Interviewer: The target is an ATP/GTP-binding protein from Propioniciclava, possibly a single domain of it: MAVVGHPLWLWVPGDAAMSSRVTGYGITITLDARRTSTTFAMGDGKSVTCARMTPYSAGVKPGTASPTCGYAYSWPSLPDGTYRVTASSRWVVDWTALGFSGAIPVTMTGARDLPVGELHALNVAR

The starting design is a 66-residue minibinder: MSKEEIESLLPYLFKTVMGDEDFRIAANGGDGGFEEEYEVEEEEKEEKFKKVEKLLEELIKKFKKQ

In silico complex, binder last:
């Protein structure tokens, strides 16, 4: 559960770059993919676009905003529902095959539901 | 097989192997402080590369059959 007003860290795990090389039947194919940006639609009508993202770690001081990619909600989704968060990453794939080469854009998308509550309600429950 | 055919095929192969975009969200609590741990299905980066390599091998087979 996320809390209204508290900074969230947004990121895609793993490296933003991948390479592959395969050879068969006398043909060599290479593929080098890199992620150039990710846009998070936060479910409340707002979006965040990030070129770089920093994984959250447990050692981060509470209340610290992400240095690269963050968001803070203004309104809760609880108790009635959740926000639908959608991530869209833009990749560029550089390839070679059969004496040709090129670069193509590819978009990867994913979604999840995120309940958002209020800190005031949690403080009262303490 | 032409450059155009390769360029039309690669986005589908890449999307098929990579699947849905995996992403993470963490709450960094302020004064009252709590972290939201979320669980998302994770595949190792190495496994995704192996799928890409396998599909590229299939592409090579199709080139040879033509």
């Amino acid at each position: 559960m996320a809390v209204v007003g508290h900074p969230l860290w947004l990121w895609v795990p793993g490296d933003a770059a991948m390479s592959s090389r395969v050879t068969g039947y006398g043909i060599t194919i290479t593929l080098d993919a890199r992620r150039t940006s990710t846009t998070f639609a936060m479910g409340d009508g707002k979006s965040v676009t990030c070129a770089r993202m920093t994984p959250y770690s447990a050692g981060v001081k509470p209340g610290t905003a992400s240095p690269t990619c963050g968001y803070a909600y203004s309104w809760p989704s609880l108790p009635d529902g959740t926000y639908r968060v959608t991530a869209s990453s833009r990749w560029v794939v550089d390839w070679t095959a059969l004496g040709f080469s090129g670069a193509i854009p590819v978009t990867m998308t994913g979604a999840r539901d995120l309940p958002v509550g209020e800190l005031h309600a949690l403080n009262v429950a303490r | 097989m032409s450059k155009e055919e390769i360029e039309s095929l690669l986005p589908y192969l890449f999307k098929t192997v990579m699947g849905d975009e995996d992403f993470r969200i963490a709450a960094n609590g302020g004064d009252g402080g709590f972290e939201e741990e979320y669980e998302v299905e994770e595949e190792e980066k190495e496994e995704k590369f192996k799928k890409v390599e396998k599909l590229l091998e299939e592409l090579i087979k199709k080139f040879k059959k033509q």

Where does it sit?

Designer: Mostly on the target's strands. Its first helix covers a hydrophobic patch including target Trp91, Val93, Trp95 and Ile104. A short binder strand pairs with target Trp9 and Trp11, and the second helix lies along target Val22, Ile27, Ile29 and Leu31. All structures and binding effects here are computed predictions, not laboratory measurements.

Interviewer: In the first step, what's Lys3Tyr/Leu10Gln/Arg24Glu likely to do to binding?

Designer: Likely diminish it, with no reliable pose predicted. Binder Lys3 and Leu10 originally touch target Trp95, while binder Arg24 pairs with target Trp11. Any of the three mutations could be responsible.

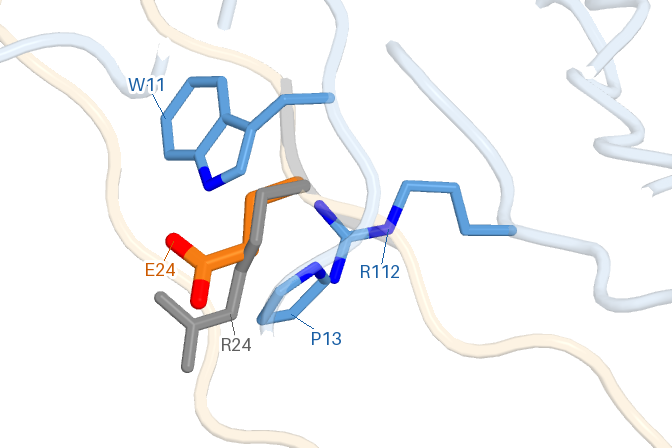
Arg24Glu, with the old side chain gray, the new one orange, and target Trp11, Pro13 and Arg112 blue. The close-ups each come from a single predicted structure, whose polar contacts are dashed; the text counts only contacts that most of the models share.

Interviewer: Would you expect Phe14His to help this binder engage the target?

Designer: No, I'd expect it to hinder engagement. The phenylalanine nestles among target Ala33, Trp91, Val93, Val106 and Met108, whereas with histidine the binder's placement is uncertain. A smaller, more polar ring presumably suits this greasy pocket poorly.

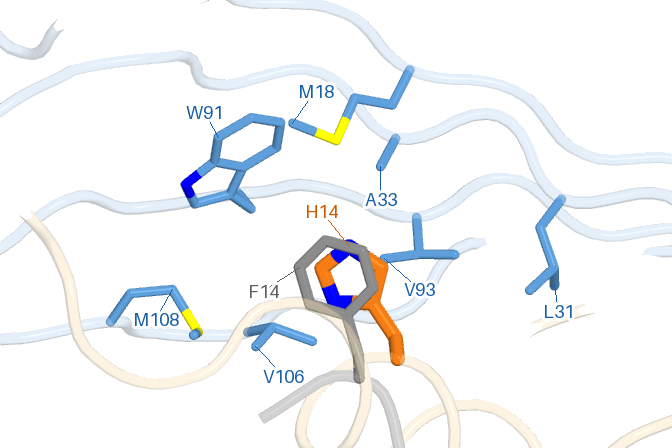
Phe14His among target Ala33, Trp91, Val93, Val106 and Met108.

Interviewer: What happens to binding when the binder carries Leu10Tyr/Phe14Tyr/Glu53Arg?

Designer: It probably deteriorates, and no clear arrangement is predicted. Both tyrosines bring hydroxyls to hydrophobic sites, which may be costly, but the charge reversal beside target Ser20 could also contribute.

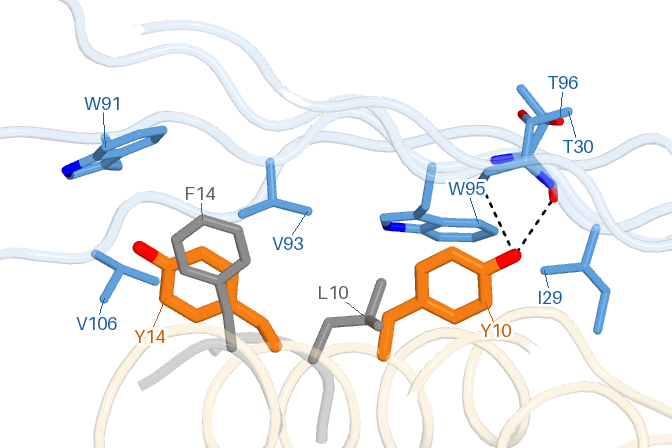
Phe14Tyr and Leu10Tyr with target Trp91, Val93, Trp95 and Val106.

Interviewer: What's Leu10Lys alone likely to do?

Designer: Likely diminish binding, and the predicted docking becomes unreliable. The leucine rests on target Trp95 and Ile104, so I infer that this surface resists burying a charge.

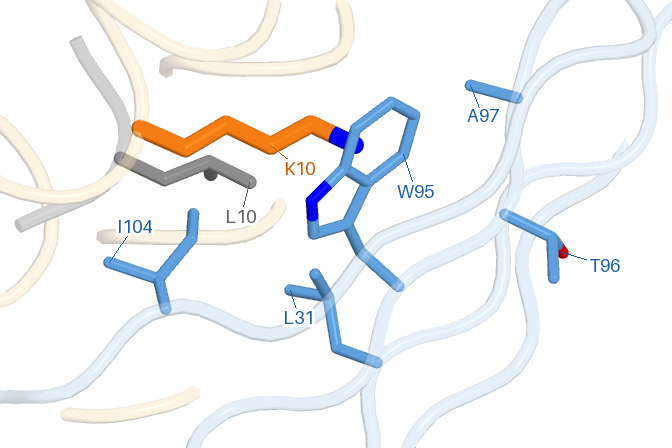
Leu10Lys near target Leu31, Trp95 and Ile104.

Interviewer: Would you expect Phe14Asn to help?

Designer: No, it should hinder engagement, with no dependable complex predicted. Asparagine is probably too small and polar to replace the ring against target Trp91 and Val106. The starting design remains the running best.

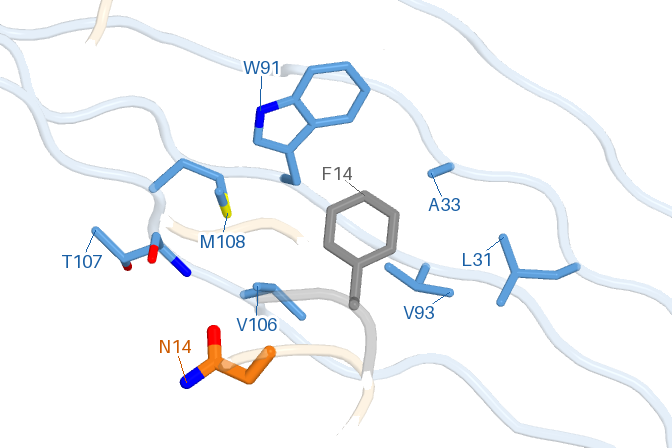
Phe14Asn, laid onto the earlier design's pose, with target Trp91, Val93 and Val106.

Interviewer: What happens with Phe14Trp/Ala26Gly/Glu37Asp/Phe63Ile?

Designer: Predicted binding improves, and this becomes the running best. The tryptophan occupies the same pocket, reaching target Met18 and Leu31 while leaving Met108. The aspartate gains a salt bridge to target Arg112. The glycine keeps the backbone hydrogen bond to target Trp9 but gives up packing against Trp11 and Tyr56, and the isoleucine still meets target Ile27 and Leu98. A fuller pocket and the new charge pair are plausible causes, though neither is tested alone.

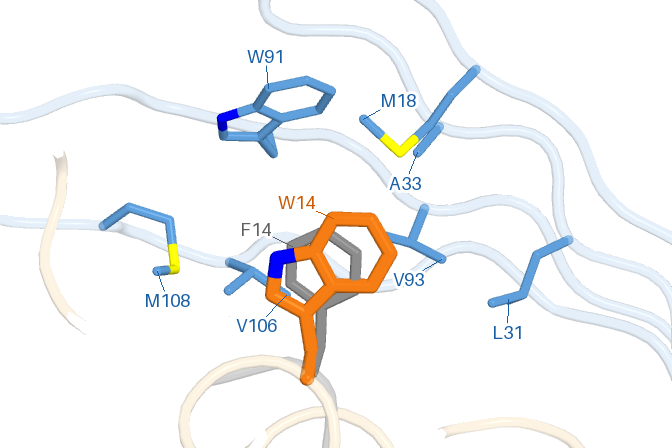
Phe14Trp among target Met18, Leu31, Trp91, Val93 and Val106.

Interviewer: What's Pro11Lys likely to do to binding?

Designer: Likely enhance it, according to the prediction, so it's carried forward. Both residues touch target Ile104, but binder Glu7 now hydrogen bonds to target Trp95, and binder Ile6 reaches target Leu98 and Phe100, although some other contacts lapse. Proline lacks the backbone hydrogen that helps hold a helix together, so replacing it may steady the first helix.

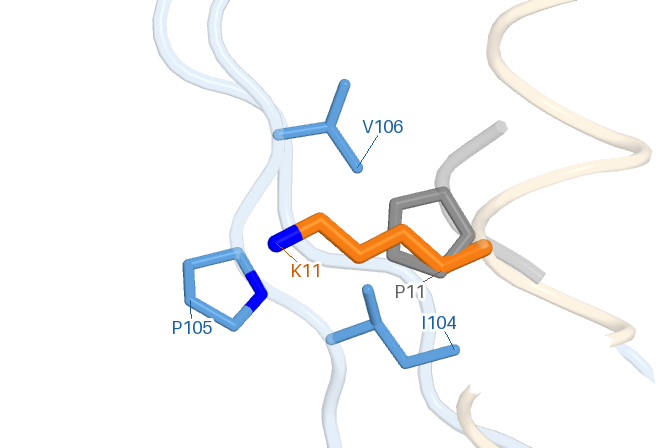
Pro11Lys beside target Ile104, Pro105 and Val106.

Interviewer: Would you expect Lys3Pro/Asn28Tyr/Phe34Tyr to help?

Designer: No, predicted engagement seems about the same, and the running best stands. The proline retains target Phe100, binder Tyr28 retains target Tyr56 and Pro62, and binder Tyr34 retains target Met1. Each sheds other contacts, which suggests some tolerance at these positions.

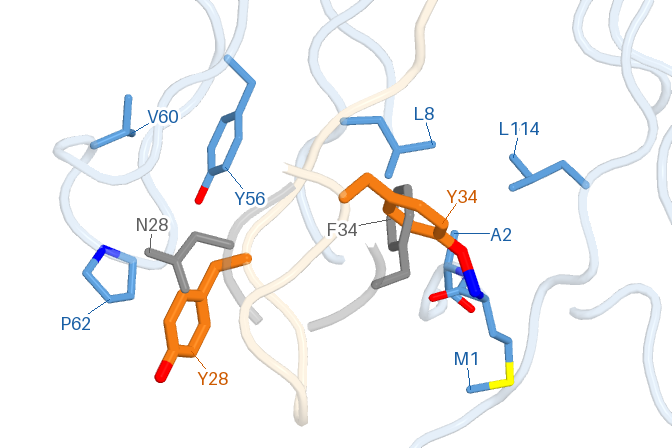
Asn28Tyr and Phe34Tyr with target Met1, Leu8, Tyr56 and Pro62.

Interviewer: What happens when the binder carries Trp14Met/Ala27Asp/Glu41Leu?

Designer: Binding is expected to deteriorate. Of the tryptophan's partners, methionine keeps only target Val93. The aspartate lies against hydrophobic target Leu8, and the leucine loses the glutamate's contact with target Pro13. An underfilled pocket is a reasonable suspect, though not the only one.

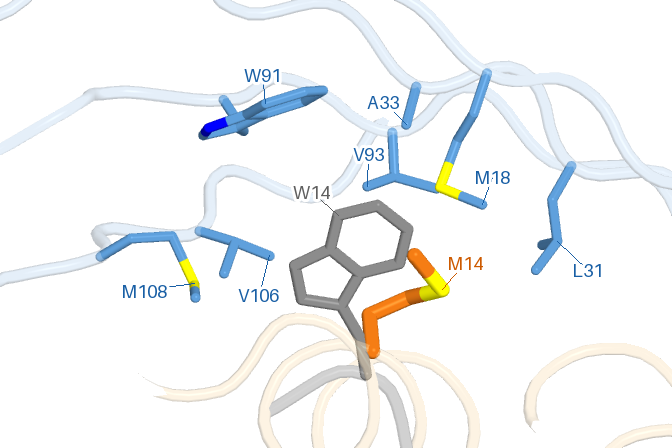
Trp14Met among target Ala33, Trp91, Val93 and Val106.

Interviewer: What's Glu7Trp/Ala27Leu/Asn28Met/Phe49Asn likely to do?

Designer: Likely diminish binding. In the modelled complex, binder position 7 loses its hydrogen bond to target Trp95, and position 28 loses those to target His6 and Tyr56. Position 49 lets go of target Ser19 and Ser20. The leucine's added packing against target Ala2 and Leu8 apparently doesn't compensate.

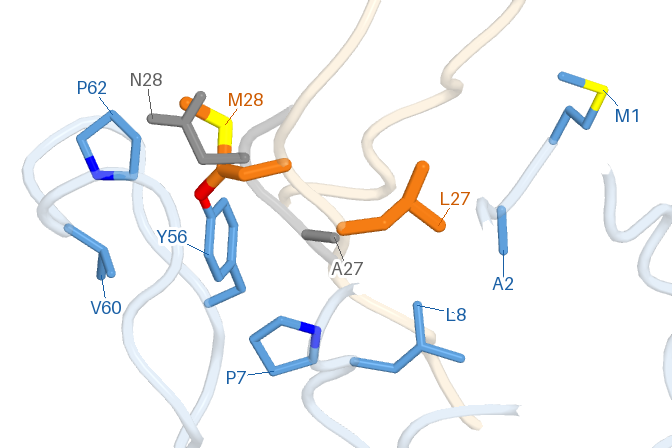
Asn28Met and Ala27Leu with target Ala2, Leu8, Tyr56 and Pro62.

Interviewer: Would you expect Lys3Leu/Ile6Asn/Asp22Glu/Glu36Gln to help?

Designer: No, I'd expect it to hinder engagement severely, and no trustworthy pose emerges. In the running best, binder Lys3 and Ile6 cover target Trp95 and Phe100, while the two acidic residues make little contact. That points tentatively to disruption at the start of the first helix.

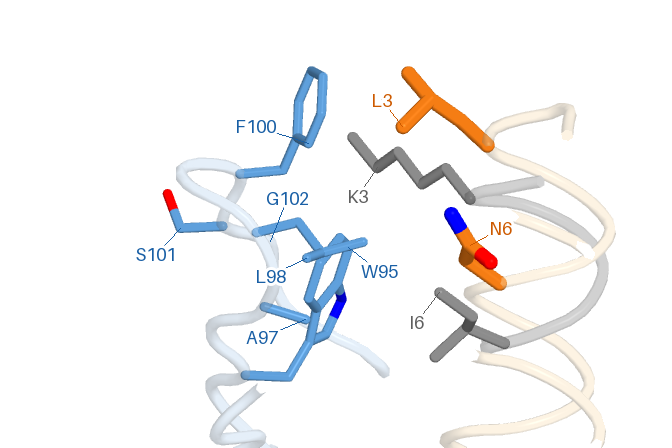
Lys3Leu and Ile6Asn near target Trp95, Leu98, Phe100 and Ser101.

Interviewer: What happens to binding with Lys45Ile?

Designer: It's predicted to deteriorate. The lysine lies against target Met18 and Trp91, whereas isoleucine touches target Gly14 instead. Binder Glu21 also loses its hydrogen bond to target Ser89. Lysine's long, flexible chain may supply useful reach.

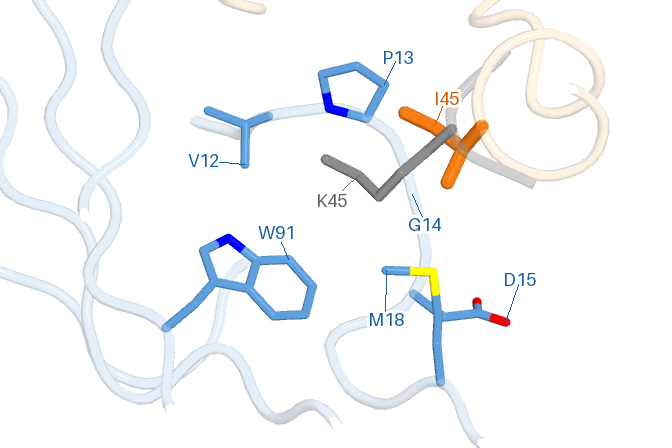
Lys45Ile with target Gly14, Met18 and Trp91.

Interviewer: And what's Lys45Pro likely to do?

Designer: Likely diminish binding too. The modelled proline meets target Pro13 rather than Met18 and Trp91. That fits the same idea about reach, and proline may also disturb the second helix.

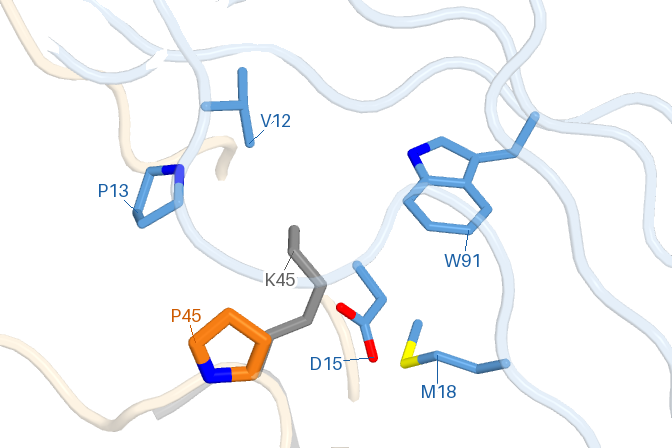
Lys45Pro with target Pro13, Met18 and Trp91.

Interviewer: Would you expect Glu7Lys/Glu21Lys/Phe34Met/Lys61Arg to help?

Designer: No, predicted engagement falls sharply. Binder Glu21 hydrogen bonds to target Ser89 and the backbone of Thr109, while lysine there holds nothing consistently. Binder position 7 also loses its hydrogen bond to target Trp95, and position 34 trades target Met1, Ala2 and Leu8 for Leu114. Position 61 only grazes the target either way. The lost hydrogen bonds may explain much of the drop.

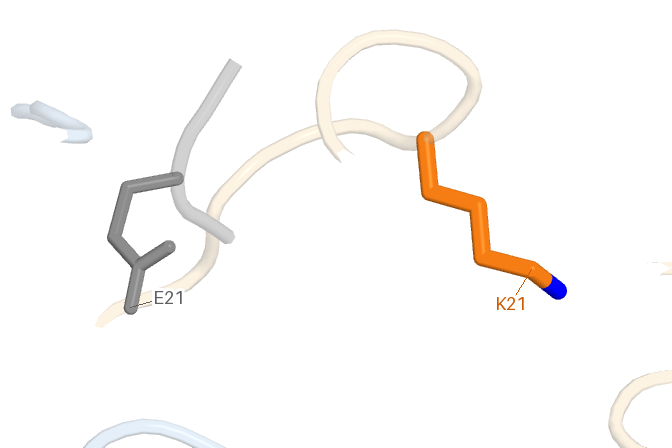
Glu21Lys, with the old binder laid onto the new pose and no target residue close enough to draw.

Interviewer: What happens when the binder carries Ile60Arg?

Designer: Binding is expected to deteriorate. Arginine keeps most of the isoleucine's neighbours, including target Val22, Ile27 and Ile29, but loses Thr23. Those retained side chains are hydrophobic, so a charged group is probably a poorer partner despite the similar contacts.

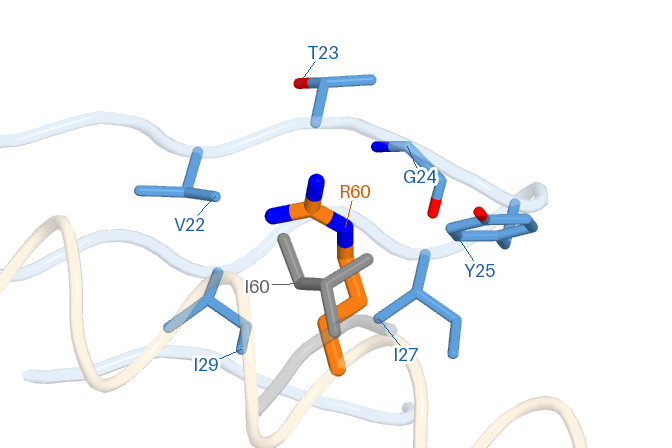
Ile60Arg against target Val22, Thr23, Ile27 and Ile29.

Interviewer: What's Arg24Lys/Gly29Glu/Leu56Ala likely to do?

Designer: Likely enhance binding, and on that prediction it becomes the running best. The lysine preserves backbone pairing with target Trp11 without the arginine's close approach to positively charged target Arg112. The glutamate adds contact with target Val3 and a hydrogen bond to His6. The alanine still touches target Val22, Ile29 and Leu31. Elsewhere, binder Trp14 gains a hydrogen bond to the backbone of target Thr107. Less repulsion and new bonds could both help, but this step can't separate them.

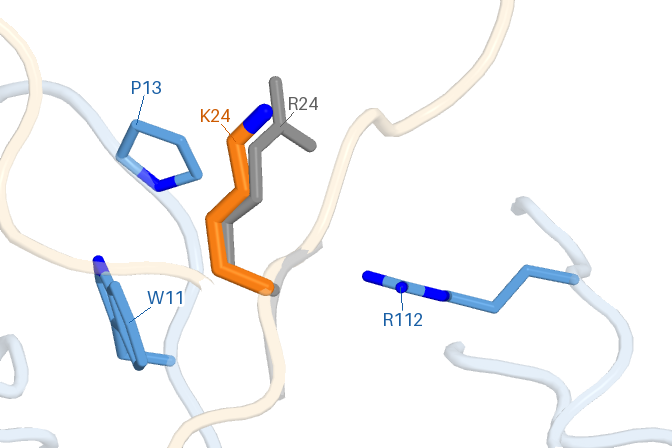
Arg24Lys beside target Trp11, Pro13 and Arg112.

Interviewer: Would you expect Glu36Gln/Lys48Arg/Ala56Phe to help?

Designer: No, I'd expect it to hinder engagement. The arginine loses the lysine's hold on target Pro13 and Met18, and binder position 36 stays peripheral. The phenylalanine exchanges target Val22 for Ala97, while binder Val52 comes away from target Met18 and Leu31. The bulky ring may be unseating the second helix.

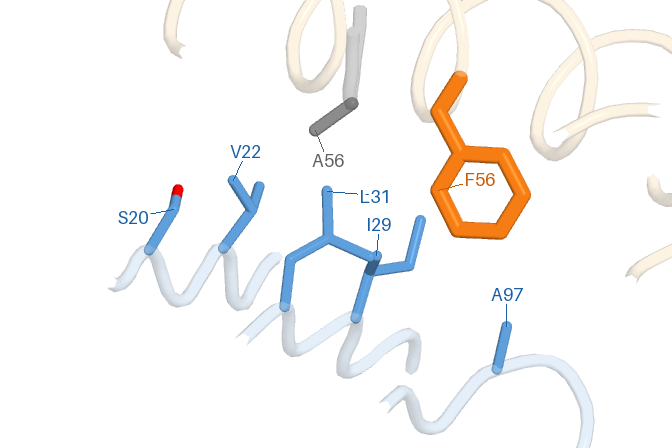
Ala56Phe among target Val22, Ile29, Leu31 and Ala97.

Interviewer: What happens with Asp22Glu/Glu29Gly/Tyr38Phe/Ala56Phe?

Designer: Predicted binding deteriorates greatly, and the binder shifts position. Binder Glu22 gains a salt bridge to target Arg84, but the glycine forfeits the hydrogen bond to target His6, and binder Glu21 loses its bond to target Ser89. Binder position 38 moves from target Tyr56 and Ser57 to Trp11 and Pro13, while position 56 again swaps target Val22 for Ala97. With so much rearranged, no single mutation takes the blame.

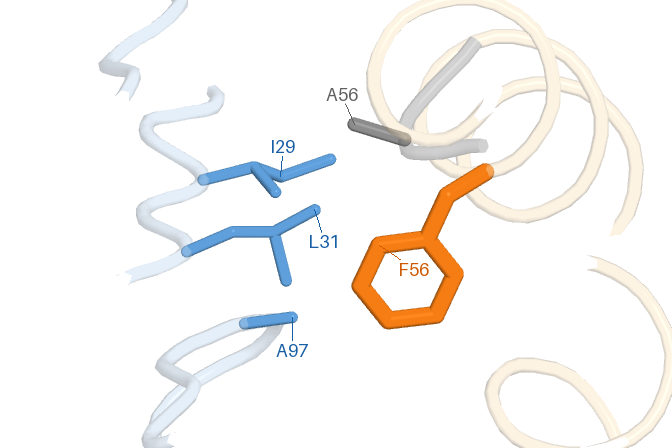
Ala56Phe, with the old binder laid onto the new pose, near target Ile29, Leu31 and Ala97.

Interviewer: What's Glu7Gln/Ala27Gly/Asp37Glu/Tyr38Ser likely to do to binding?

Designer: Likely nothing much, so the running best stays. The modelled glutamine keeps the hydrogen bond to target Trp95, suggesting that no charge is needed there, and binder position 27 remains marginal. The serine loses contact with the target. Binder Glu37 gives up target Trp11 and Arg112 but takes over binder Glu39's contacts with target Pro55 and Tyr56, so this loop seems adaptable.

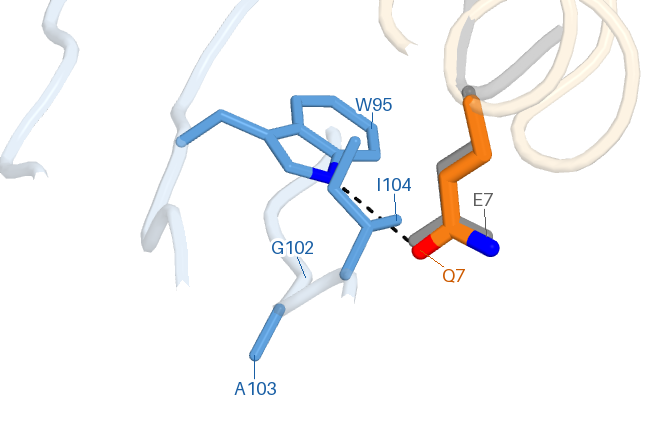
Glu7Gln beside target Trp95 and Ile104.

Interviewer: Which design comes out best overall?

Designer: The one carrying Pro11Lys/Phe14Trp/Arg24Lys/Ala26Gly/Gly29Glu/Glu37Asp/Leu56Ala/Phe63Ile. It's predicted to bind far better than the start, with a confidently modelled interface.

Its sequence is: MSKEEIESLLKYLWKTVMGDEDFKIGANEGDGGFEEDYEVEEEEKEEKFKKVEKLAEELIKKIKKQ

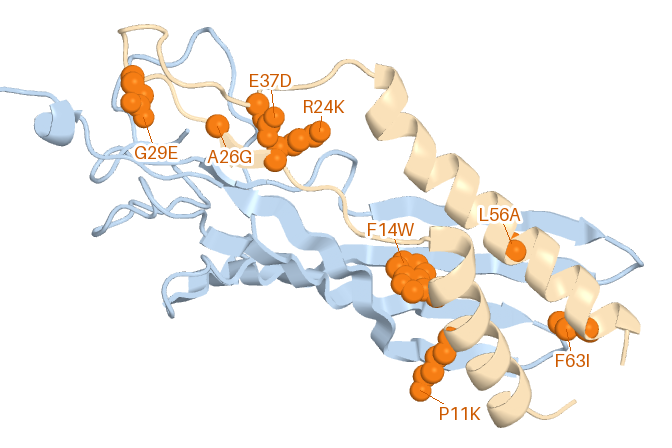
The whole final complex, with the target pale blue, the binder pale orange and side chains that differ from the start as orange spheres.

Interviewer: What does this target want from a binder?

Designer: The predictions favor a first helix with a hydrophobic face. That means a large aromatic at binder position 14, tryptophan in the best design, against target Trp91, Val93 and Val106, with binder Ile6 and Leu10 on target Trp95. They also favor a hydrogen bond acceptor at binder position 7 and lysine over proline at 11, the only gain traced to a single mutation.

In the middle, they favor keeping binder Glu21 bonded to target Ser89 and Thr109, binder Phe23 and Ile25 on the hydrophobic surface around target Val85, and the backbone pairing with target Trp9 and Trp11. Binder Lys24 and Glu29 fit well, though their evidence is shared. Along the second helix, they favor the long lysine at position 45, an aliphatic residue at 56 and isoleucine at 60.

The predictions argue against charge at binder positions 10 and 60, smaller polar residues at 14, and isoleucine or proline at 45. Lysine at 21 and phenylalanine at 56 also look worth avoiding, though each appears only alongside other mutations.